Replacements in an antibody Fv against an HSR domain-containing protein

Target, an HSR domain-containing protein: MNVHEEIERLKYQMKLMRTIISKDEFPFYLFLLDHDFTEQQTRALHDVLYILNHRMKGTAAARDEHSISFYNAKVADIKLRNSLFSSPNHPLFSDAPPSYREFAAYASAVVPQDVNPDYLLMALNNQGVYPELCQLLLSQK

Starting Fv, numbered sequentially along its heavy (H:) and light (L:) chains: VH: QVQLVQSGAEVKKPGASVKVSCKAFGYTFTSYYIHWVRQAPGQGLEWVGWIDPGKGETNYAQKFQGRVTMTRDTSISTAYMELSRLRSDDTAVYYCARSDTFLIDFDIWGQGTMVTVSS VL: DIQMTQSPSSVSASVGDRVTIACRASESIKNALNWYQQRPGKAPQLLIYAARLLQSGVPSRFSGSGSGTDFTLTINSLQPEDFATYYCQQGEKLPATFGGGTKLEIK

Computed backbone of the complex, before any changes:
């Protein structure tokens, strides 16, 4: 079986899997499939969401030494993996509350060109991925 | 509802100073940067500098360093730009514009203040 | 400073035409490219931010594309109110810098 035939077989199998997946349970995963996200794009999106969610918590965030060390290690890892955010003073890593406009700008830099940030936030929220953050950001637009 | 309202037109002689005000309405003044951008008659747009109204921090374009001072009064939600040692090539419309603290994009602009410098 | 080169400096077009305006940065600005419309005697108005995101209230006939150093603004099916001057602006580094502008005129 040549590579072309294997690709066509995988495409058919993916189509079958999409028909089985419940939209009510997995709207975000279906959104990723519908917009052809790569693994790297999905990871970069989660990195943005993680940092913005941490900023949203502000003074409510855990402040013990272990929690601070874990967050700082995560920031260092994100900067290493993604040159878009590697600047020492990149605004993503500030202490300020998150805003919709900055999310939309950061997301548009890391996700496929056809992705609408509003629908992305709705899909995230409907699957319970950072729902408080998504609700906050949607309320700002 | 969200708007920036600037002070009126000024006519000045070379060597004088001008102070332009920019009053914010409809949003939390200290949560956004105020930028100043000027436009000489028939010309393009030139960034002068910005102020963080919350912290009072400023950043000026090199061309204006030493001649421009940006201040604010948070009690009346007003930013100011003062330009000293005026010369004829400072004749321009001066705009204030808002950006959030994370993006350098100007989503709300004042109406502009014409400053004319002539002998 | 990051220099922004905008072309053409002027365009003559008719209502219903499609117009494309180019903007090039002297170094990578990622997606930090904004587009403004300025009508005569008025302040600039933000059209597009982050290269491709429409500002609230901007008609869908405006679109932006590009990343890195090369960007375009496209206006589909020109309307009478679209005849104005357009500026690109980079928001990656201070000082904020603008393109030289493109005047869009009725043919």
């Amino acid at each position: 079986m040549n590579v072309h035939e294997e690709i066509e077989r995988l495409k058919y199998q993916m189509k079958l899997m999409r028909t089985i997946i419940s939209k009510d349970e997995f709207p975000f995963y279906l959104f990723l499939l519908d917009h052809d996200f790569t693994e790297q794009q999905t990871r970069a999106l989660h990195d943005v969401l993680y940092i913005l969610n941490h900023r949203m918590k502000g003074t409510a965030a855990a402040r013990d030494e272990h929690s601070i060390s874990f967050y700082n290690a995560k920031v260092a890892d994100i900067k290493l993996r993604n040159s878009l955010f590697s600047s020492p003073n990149h605004p993503l890593f500030s202490d300020a509350p998150p805003s919709y406009r900055e999310f939309a700008a950061y997301a548009s830099a890391v996700v496929p060109q056809d992705v609408n940030p509003d629908y992305l936030l709705m899909a995230l929220n409907n699957q319970g991925v950072y729902p408080e953050l998504c609700q906050l950001l949607l309320s700002q637009k | 509802q969200v708007q920036l309202v600037q002070s009126g037109a000024e006519v000045k002689k070379p060597g004088a100073s001008v102070k332009v005000s920019c009053k914010a309405f409809g949003y939390t003044f200290t949560s956004y940067y105020i930028h100043w951008v000027r436009q000489a008659p028939g010309q393009g747009l030139e960034w002068v500098g910005w102020i963080d109204p919350g912290k009072g921090e400023t950043n000026y374009a090199q061309k204006f360093q030493g001649r421009v001072t940006m201040t604010r009064d948070t009690s009346i939600s007003t930013a100011y730009m003062e330009l000293s040692r005026l010369r004829s090539d400072d004749t321009a419309v001066y705009y204030c514009a808002r950006s959030d603290t994370f993006l350098i994009d100007f989503d709300i602009w004042g109406q502009g203040t014409m400053v004319t410098v002539s002998s | 400073d990051i220099q922004m080169t905008q072309s053409p400096s002027s365009v003559s077009a008719s209502v219903g035409d499609r117009v494309t305006i180019a903007c090039r940065a002297s170094e990578s600005i990622k997606n930090a490219l904004n587009w403004y419309q300025q009508r005569p005697g008025k302040a600039p108005q933000l059209l597009i931010y982050a290269a491709r995101l429409l500002q609230s209230g901007v008609p869908s006939r405006f679109s932006g594309s590009g990343s890195g150093t090369d960007f375009t603004l496209t206006i589909n099916s020109l309307q009478p109110e679209d005849f104005a001057t357009y500026y690109c602006q980079q928001g990656e580094k201070l000082p904020a810098t603008f393109g030289g502008g493109t005047k869009l005129e009725i043919k």

All structures and binding outcomes below were predicted by computation, and none was measured.

Trial 1. L:R52T replaced a CDR-L2 arginine that lay against target Ser108 and Gln113 and hydrogen-bonded to the backbone of Gln113 and Val115. Predicted binding was weaker, and the starting design remained the parent. The variant could not be placed reliably on the target. Threonine was probably too short to reach the loop backbone.

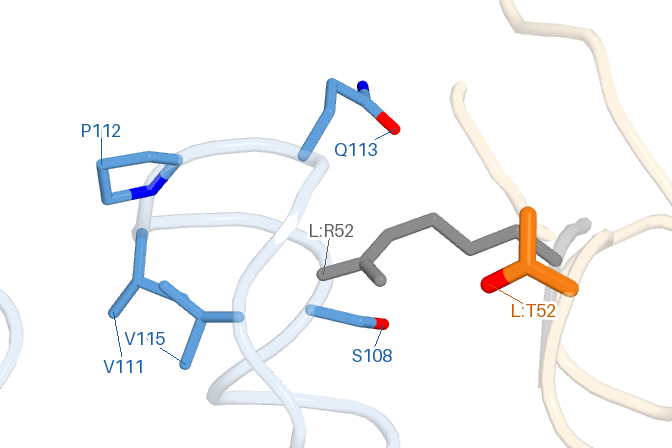
L:R52T beside target Ser108, Gln113 and Val115, with the old side chain gray, the new one orange and target residues blue. The close-ups each come from a single predicted structure, whose polar contacts are dashed; the text counts only contacts that most of the models share.

Trial 2. L:A50M lengthened a CDR-L2 side chain that rested on Ala105 in a target helix. The calculation disfavored the replacement, and it was dropped. No dependable model of the complex emerged, but the close approach of alanine to alanine may have left no room for methionine.

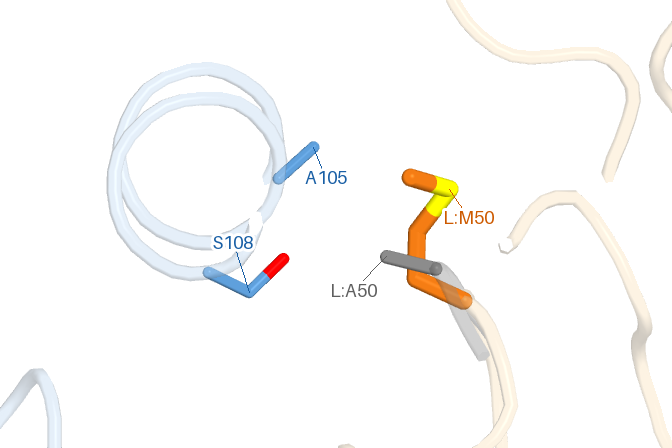
L:A50M with target Ala105 and Ser108.

Trial 3. L:K30G removed the CDR-L1 side chain that touched target Leu84. The variant was predicted to bind worse and was set aside. Its position on the target was uncertain. Glycine presumably gave up the packing supplied by the lysine's hydrocarbon stem, and may also have loosened the loop.

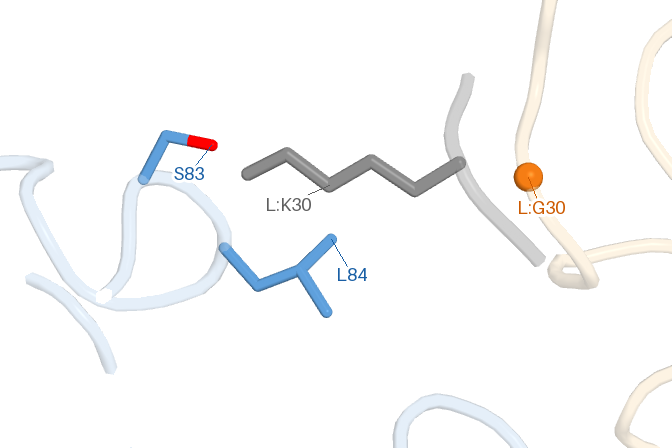
L:K30G with target Ser83 and Leu84.

Trial 4. H:F102W enlarged a CDR-H3 ring that contacted target Arg55, Pro91, Ala96 and Glu102. This was computed to be unfavorable, so the parent stood. The new contacts could not be assigned with confidence. The indole may have been too bulky for the space between the target's loop and helices.

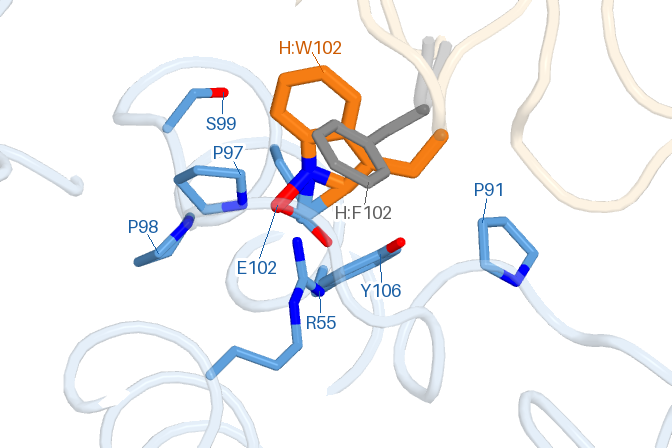
H:F102W with target Arg55, Pro91, Glu102 and Tyr106.

Trial 5. L:N31D altered a CDR-L1 asparagine that hydrogen-bonded to target Ser108 and the Ala105 backbone while touching Ala109. The replacement was predicted to be damaging and was not kept. No reliable structure resulted. Aspartate has nearly the same shape but lacks the amide donor, so it probably could not bond to a backbone carbonyl, and its charge may have been costly to bury.

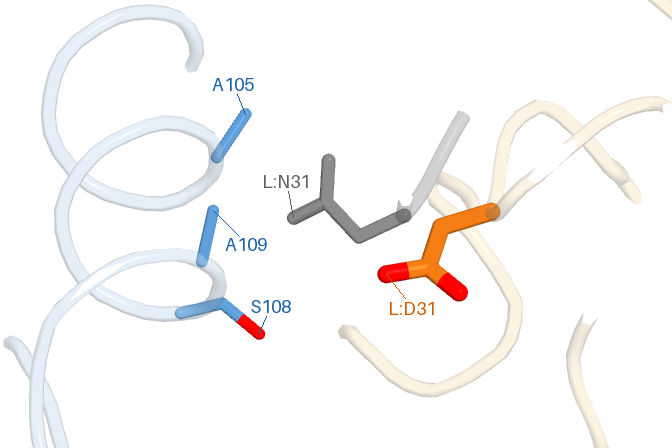
L:N31D with target Ala105, Ser108 and Ala109.

Trial 6. L:R52S put a small hydroxyl side chain in place of the arginine that spanned target Ser108, Gln113 and Val115. It was disfavored by the calculation, and arginine stayed. The binding arrangement was unresolved. As with threonine, polarity without length seemed a poor substitute.

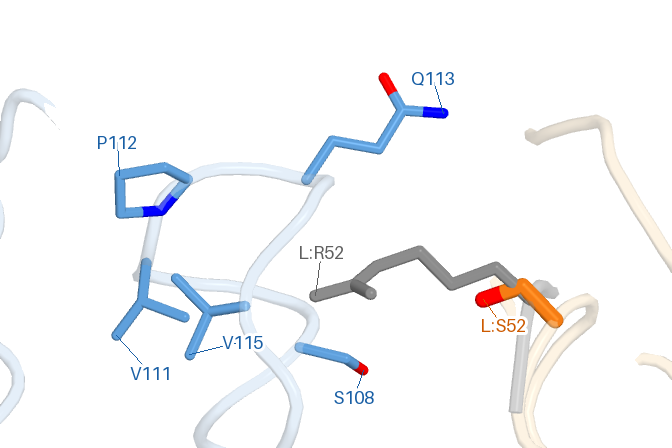
L:R52S with target Ser108, Gln113 and Val115.

Trial 7. H:F102Q exchanged the ring lying against target Arg55, Pro91, Ala96 and Glu102 for a flexible amide. Predicted binding was stronger, and this variant became the parent. H:Gln102 kept the packing against Pro91 and Glu102, lost that against Arg55 and Ala96, and hydrogen-bonded to Ser94 in the target loop. Elsewhere, L:Gln55 gained a hydrogen bond to target Arg101. This partly polar site appeared to suit a slender polar residue better than either aromatic ring.

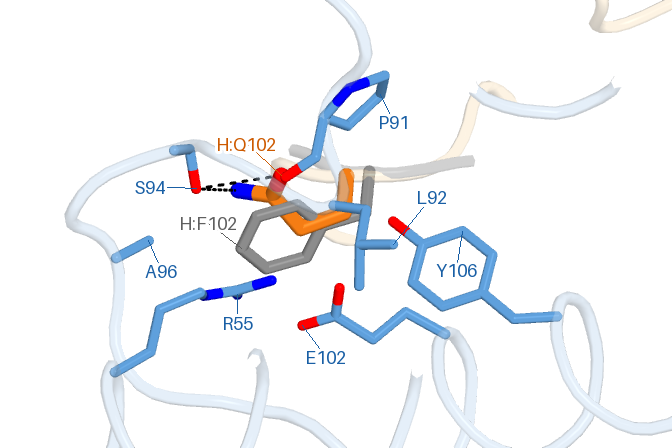
H:F102Q with target Arg55, Pro91, Ser94, Ala96 and Glu102.

Trial 8. L:L53F changed a CDR-L2 leucine nestled among target Ala104, Ser108 and Pro117. The variant was predicted to bind far worse than the parent and was discarded. It yielded no trustworthy complex. A likely explanation was that this helical surface fitted leucine closely and could not accommodate a larger, rigid ring.

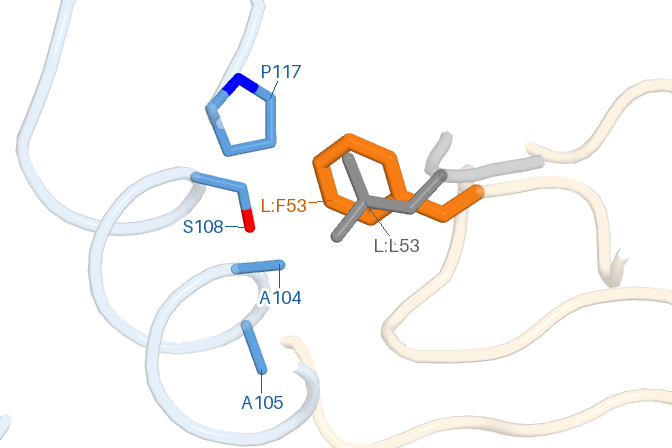
L:L53F with target Ala104, Ser108 and Pro117.

Trial 9. L:Y49W replaced a framework tyrosine that leaned on target Arg101. The calculation favored it, and it was carried forward. L:Trp49 retained the Arg101 contact and extended to target Tyr100 and Ala104, while H:Asp100 gained packing against Arg101. The broader indole probably helped by covering more of the helix face.

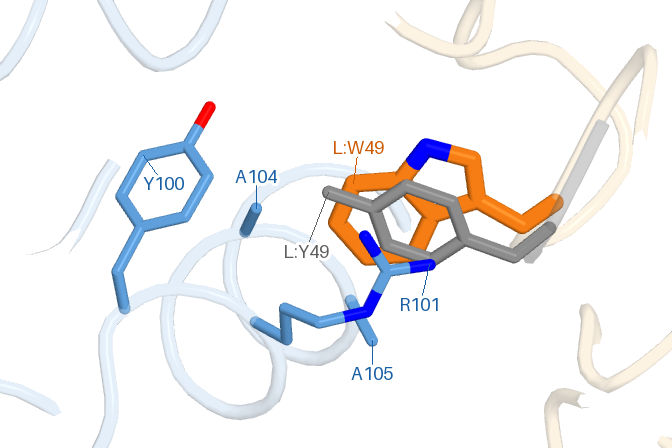
L:Y49W with target Tyr100, Arg101 and Ala104.

Trial 10. H:L103R introduced a positive charge at a CDR-H3 leucine that, in the parent, touched target Arg101, Glu102 and Ala105. The result was computed to be highly unfavorable, and leucine was retained. The variant had no well-defined placement. Arginine may have spoiled the nonpolar fit and been repelled by target Arg101, despite the nearby Glu102.

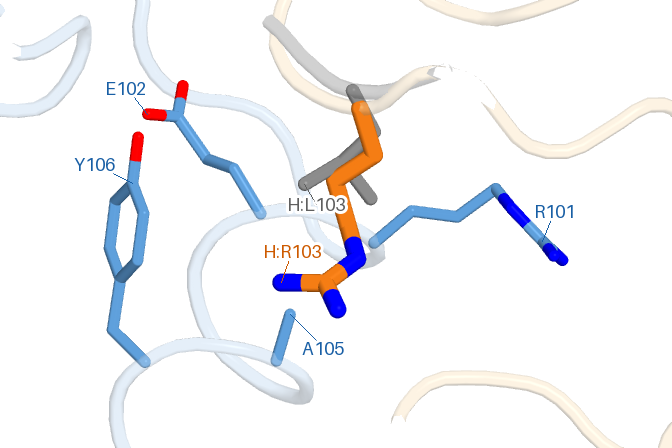
H:L103R, with the variant laid onto the parent's pose, beside target Arg101, Glu102 and Ala105.

Trial 11. H:D105N neutralized the CDR-H3 aspartate that formed a salt bridge with target Arg101. Predicted binding was much weaker, so the parent was unchanged. The Fv was modelled in a different pose, where H:Asn105 touched and hydrogen-bonded to target Tyr119. Since the side chains are similar in size, the negative charge seemed important for holding the original arrangement.

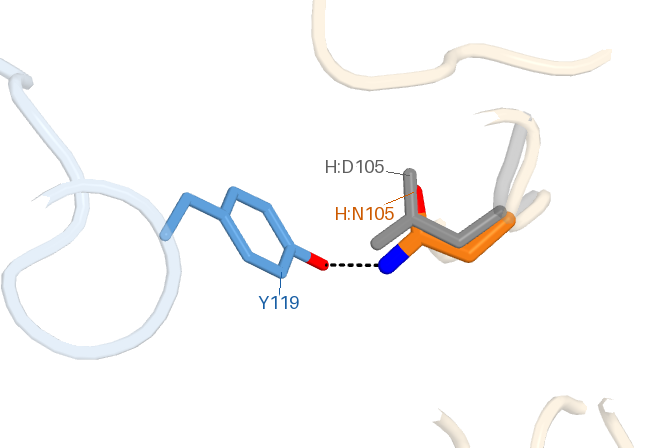
H:D105N, with the parent laid onto the new pose, beside target Tyr119.

Trial 12. L:K30F replaced the lysine that, in the parent, lay against target Leu84 and hydrogen-bonded to its backbone. The replacement was predicted to be advantageous and was taken into the parent. L:Phe30 lost the hydrogen bond but packed against both Ser83 and Leu84. Together with the glycine result, this suggested that the patch rewarded nonpolar coverage more than charge.

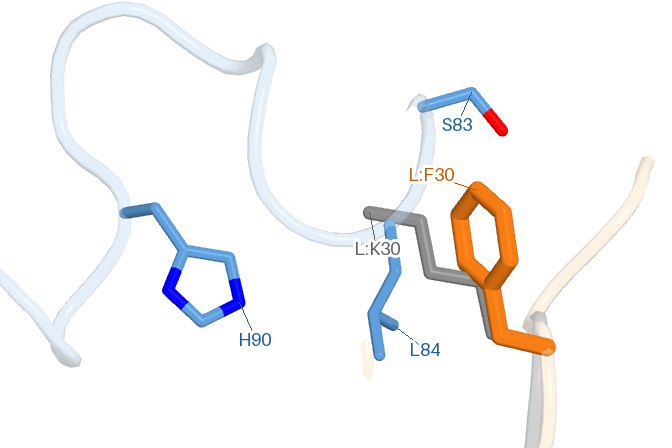
L:K30F with target Ser83, Leu84 and His90.

Trial 13. L:R52L substituted a nonpolar side chain for the arginine that contacted target Ser108 and bonded to the Gln113 and Val115 backbone. This variant was predicted to bind worse and was not adopted. L:Leu52 only grazed Gln113, and L:Asn31 lost its hydrogen bond to Ser108. Leucine has no side-chain donor to offer the loop, which probably accounted for much of the loss.

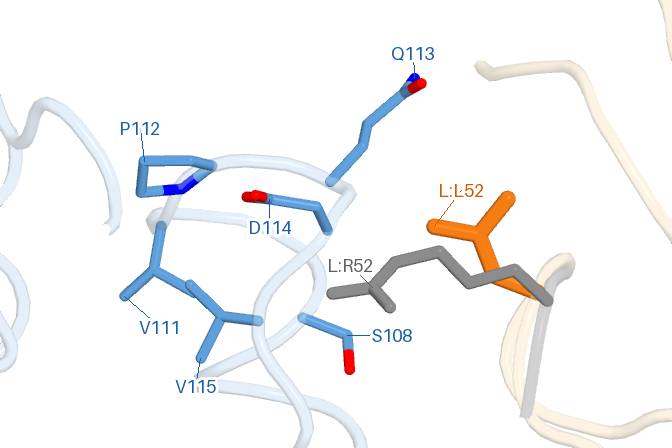
L:R52L with target Ser108, Gln113 and Val115.

Trial 14. L:R52Y placed an aromatic ring at the same position, where arginine engaged target Ser108, Gln113 and Val115. The calculation disfavored it, leaving the parent as it was. L:Tyr52 rested against Gln113 without the backbone hydrogen bonds. Across threonine, serine, leucine and tyrosine, the missing feature appeared to be a long, flexible reach ending in hydrogen-bond donors.

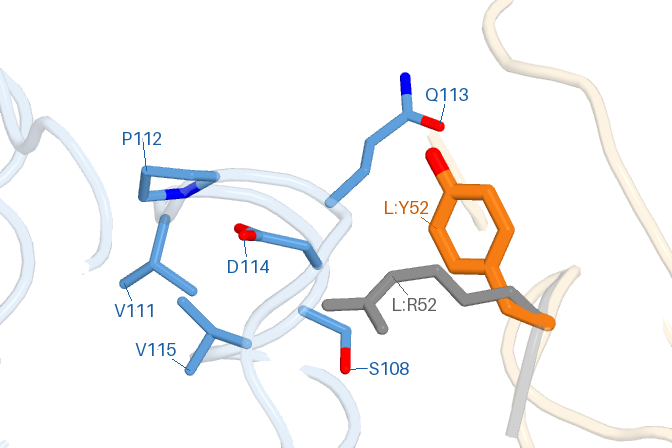
L:R52Y with target Ser108, Gln113 and Val115.

Trial 15. L:W49Y returned tyrosine to the framework position where tryptophan covered target Tyr100, Arg101 and Ala104. The reversal was computed to be unfavorable, and tryptophan stayed. L:Tyr49 touched only Arg101, and H:Asp100 lost its packing against that residue. This mirrored trial 9 and supported the inference that wider coverage of the helix mattered.

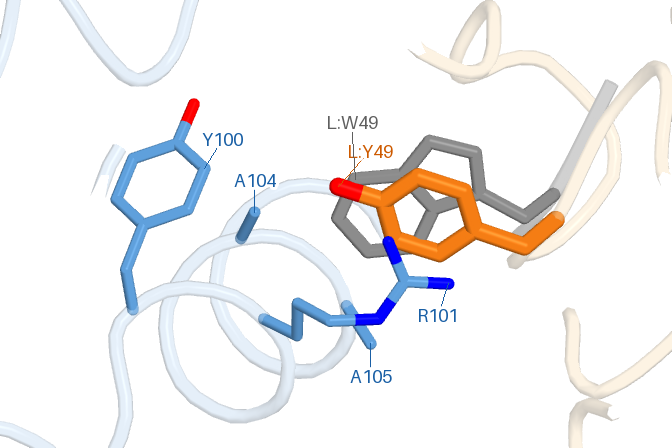
L:W49Y with target Tyr100, Arg101 and Ala104.

Trial 16. H:D107A removed a CDR-H3 carboxylate that made only glancing contact with target Arg101. It was predicted to be tolerated, with binding about the same, and the parent was kept. H:Ala107 likewise just brushed Arg101, so this charge seemed dispensable, unlike that of H:Asp105. H:Gln102 also lost its hydrogen bond to target Ser94, suggesting that this bond alone did not explain the gain in trial 7.

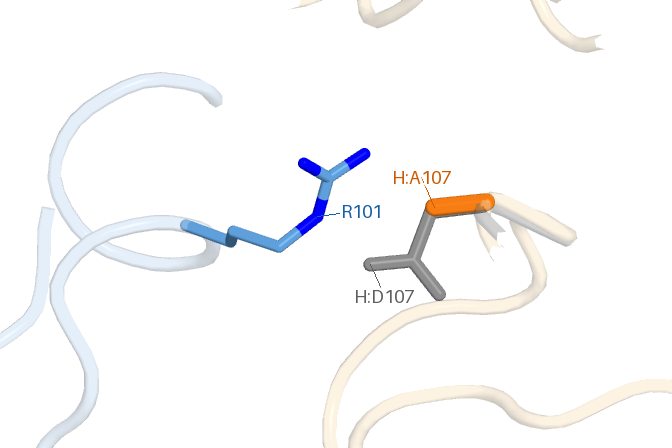
H:D107A with target Arg101.

The best design was that of trial 12, which combined H:F102Q, L:Y49W and L:K30F. It was predicted to bind far better than the starting Fv, and its interface was modelled with confidence.

Final Fv: VH: QVQLVQSGAEVKKPGASVKVSCKAFGYTFTSYYIHWVRQAPGQGLEWVGWIDPGKGETNYAQKFQGRVTMTRDTSISTAYMELSRLRSDDTAVYYCARSDTQLIDFDIWGQGTMVTVSS VL: DIQMTQSPSSVSASVGDRVTIACRASESIFNALNWYQQRPGKAPQLLIWAARLLQSGVPSRFSGSGSGTDFTLTINSLQPEDFATYYCQQGEKLPATFGGGTKLEIK

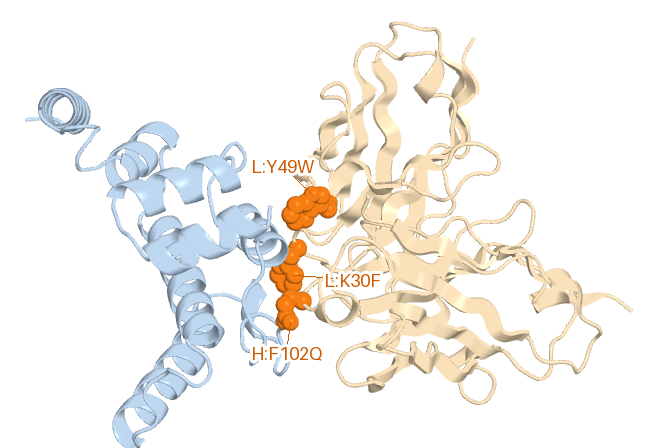
The whole final complex, with the target pale blue, the binder pale orange and the side chains that differ from the start as orange spheres.

The predictions favored a binder fitted closely to the target's helical stretch from Tyr100 to Ala109. Target Arg101 was its focus, receiving a salt bridge from H:Asp105, a hydrogen bond from L:Gln55, and packing from L:Trp49, H:Leu103 and H:Asp100, the last also bonding to target Ser99. Along this helix, the preferred side chains were an acid at H:105, a broad aromatic at L:49, leucines at H:103 and L:53, a small residue at L:50 and a neutral amide at L:31. Around it, the calculation preferred arginine at L:52 for the backbone of target Gln113 and Val115, a nonpolar ring at L:30 for target Ser83 and Leu84, and a slim polar residue at H:102 beside target Pro91 and Ser94.

The changes to avoid, by these predictions, were above all a ring at L:53, a positive charge at H:103 and loss of the charge at H:105. Also disfavored were extra bulk at L:50, aromatics at H:102, an acid at L:31, glycine at L:30 and every replacement tried for L:Arg52.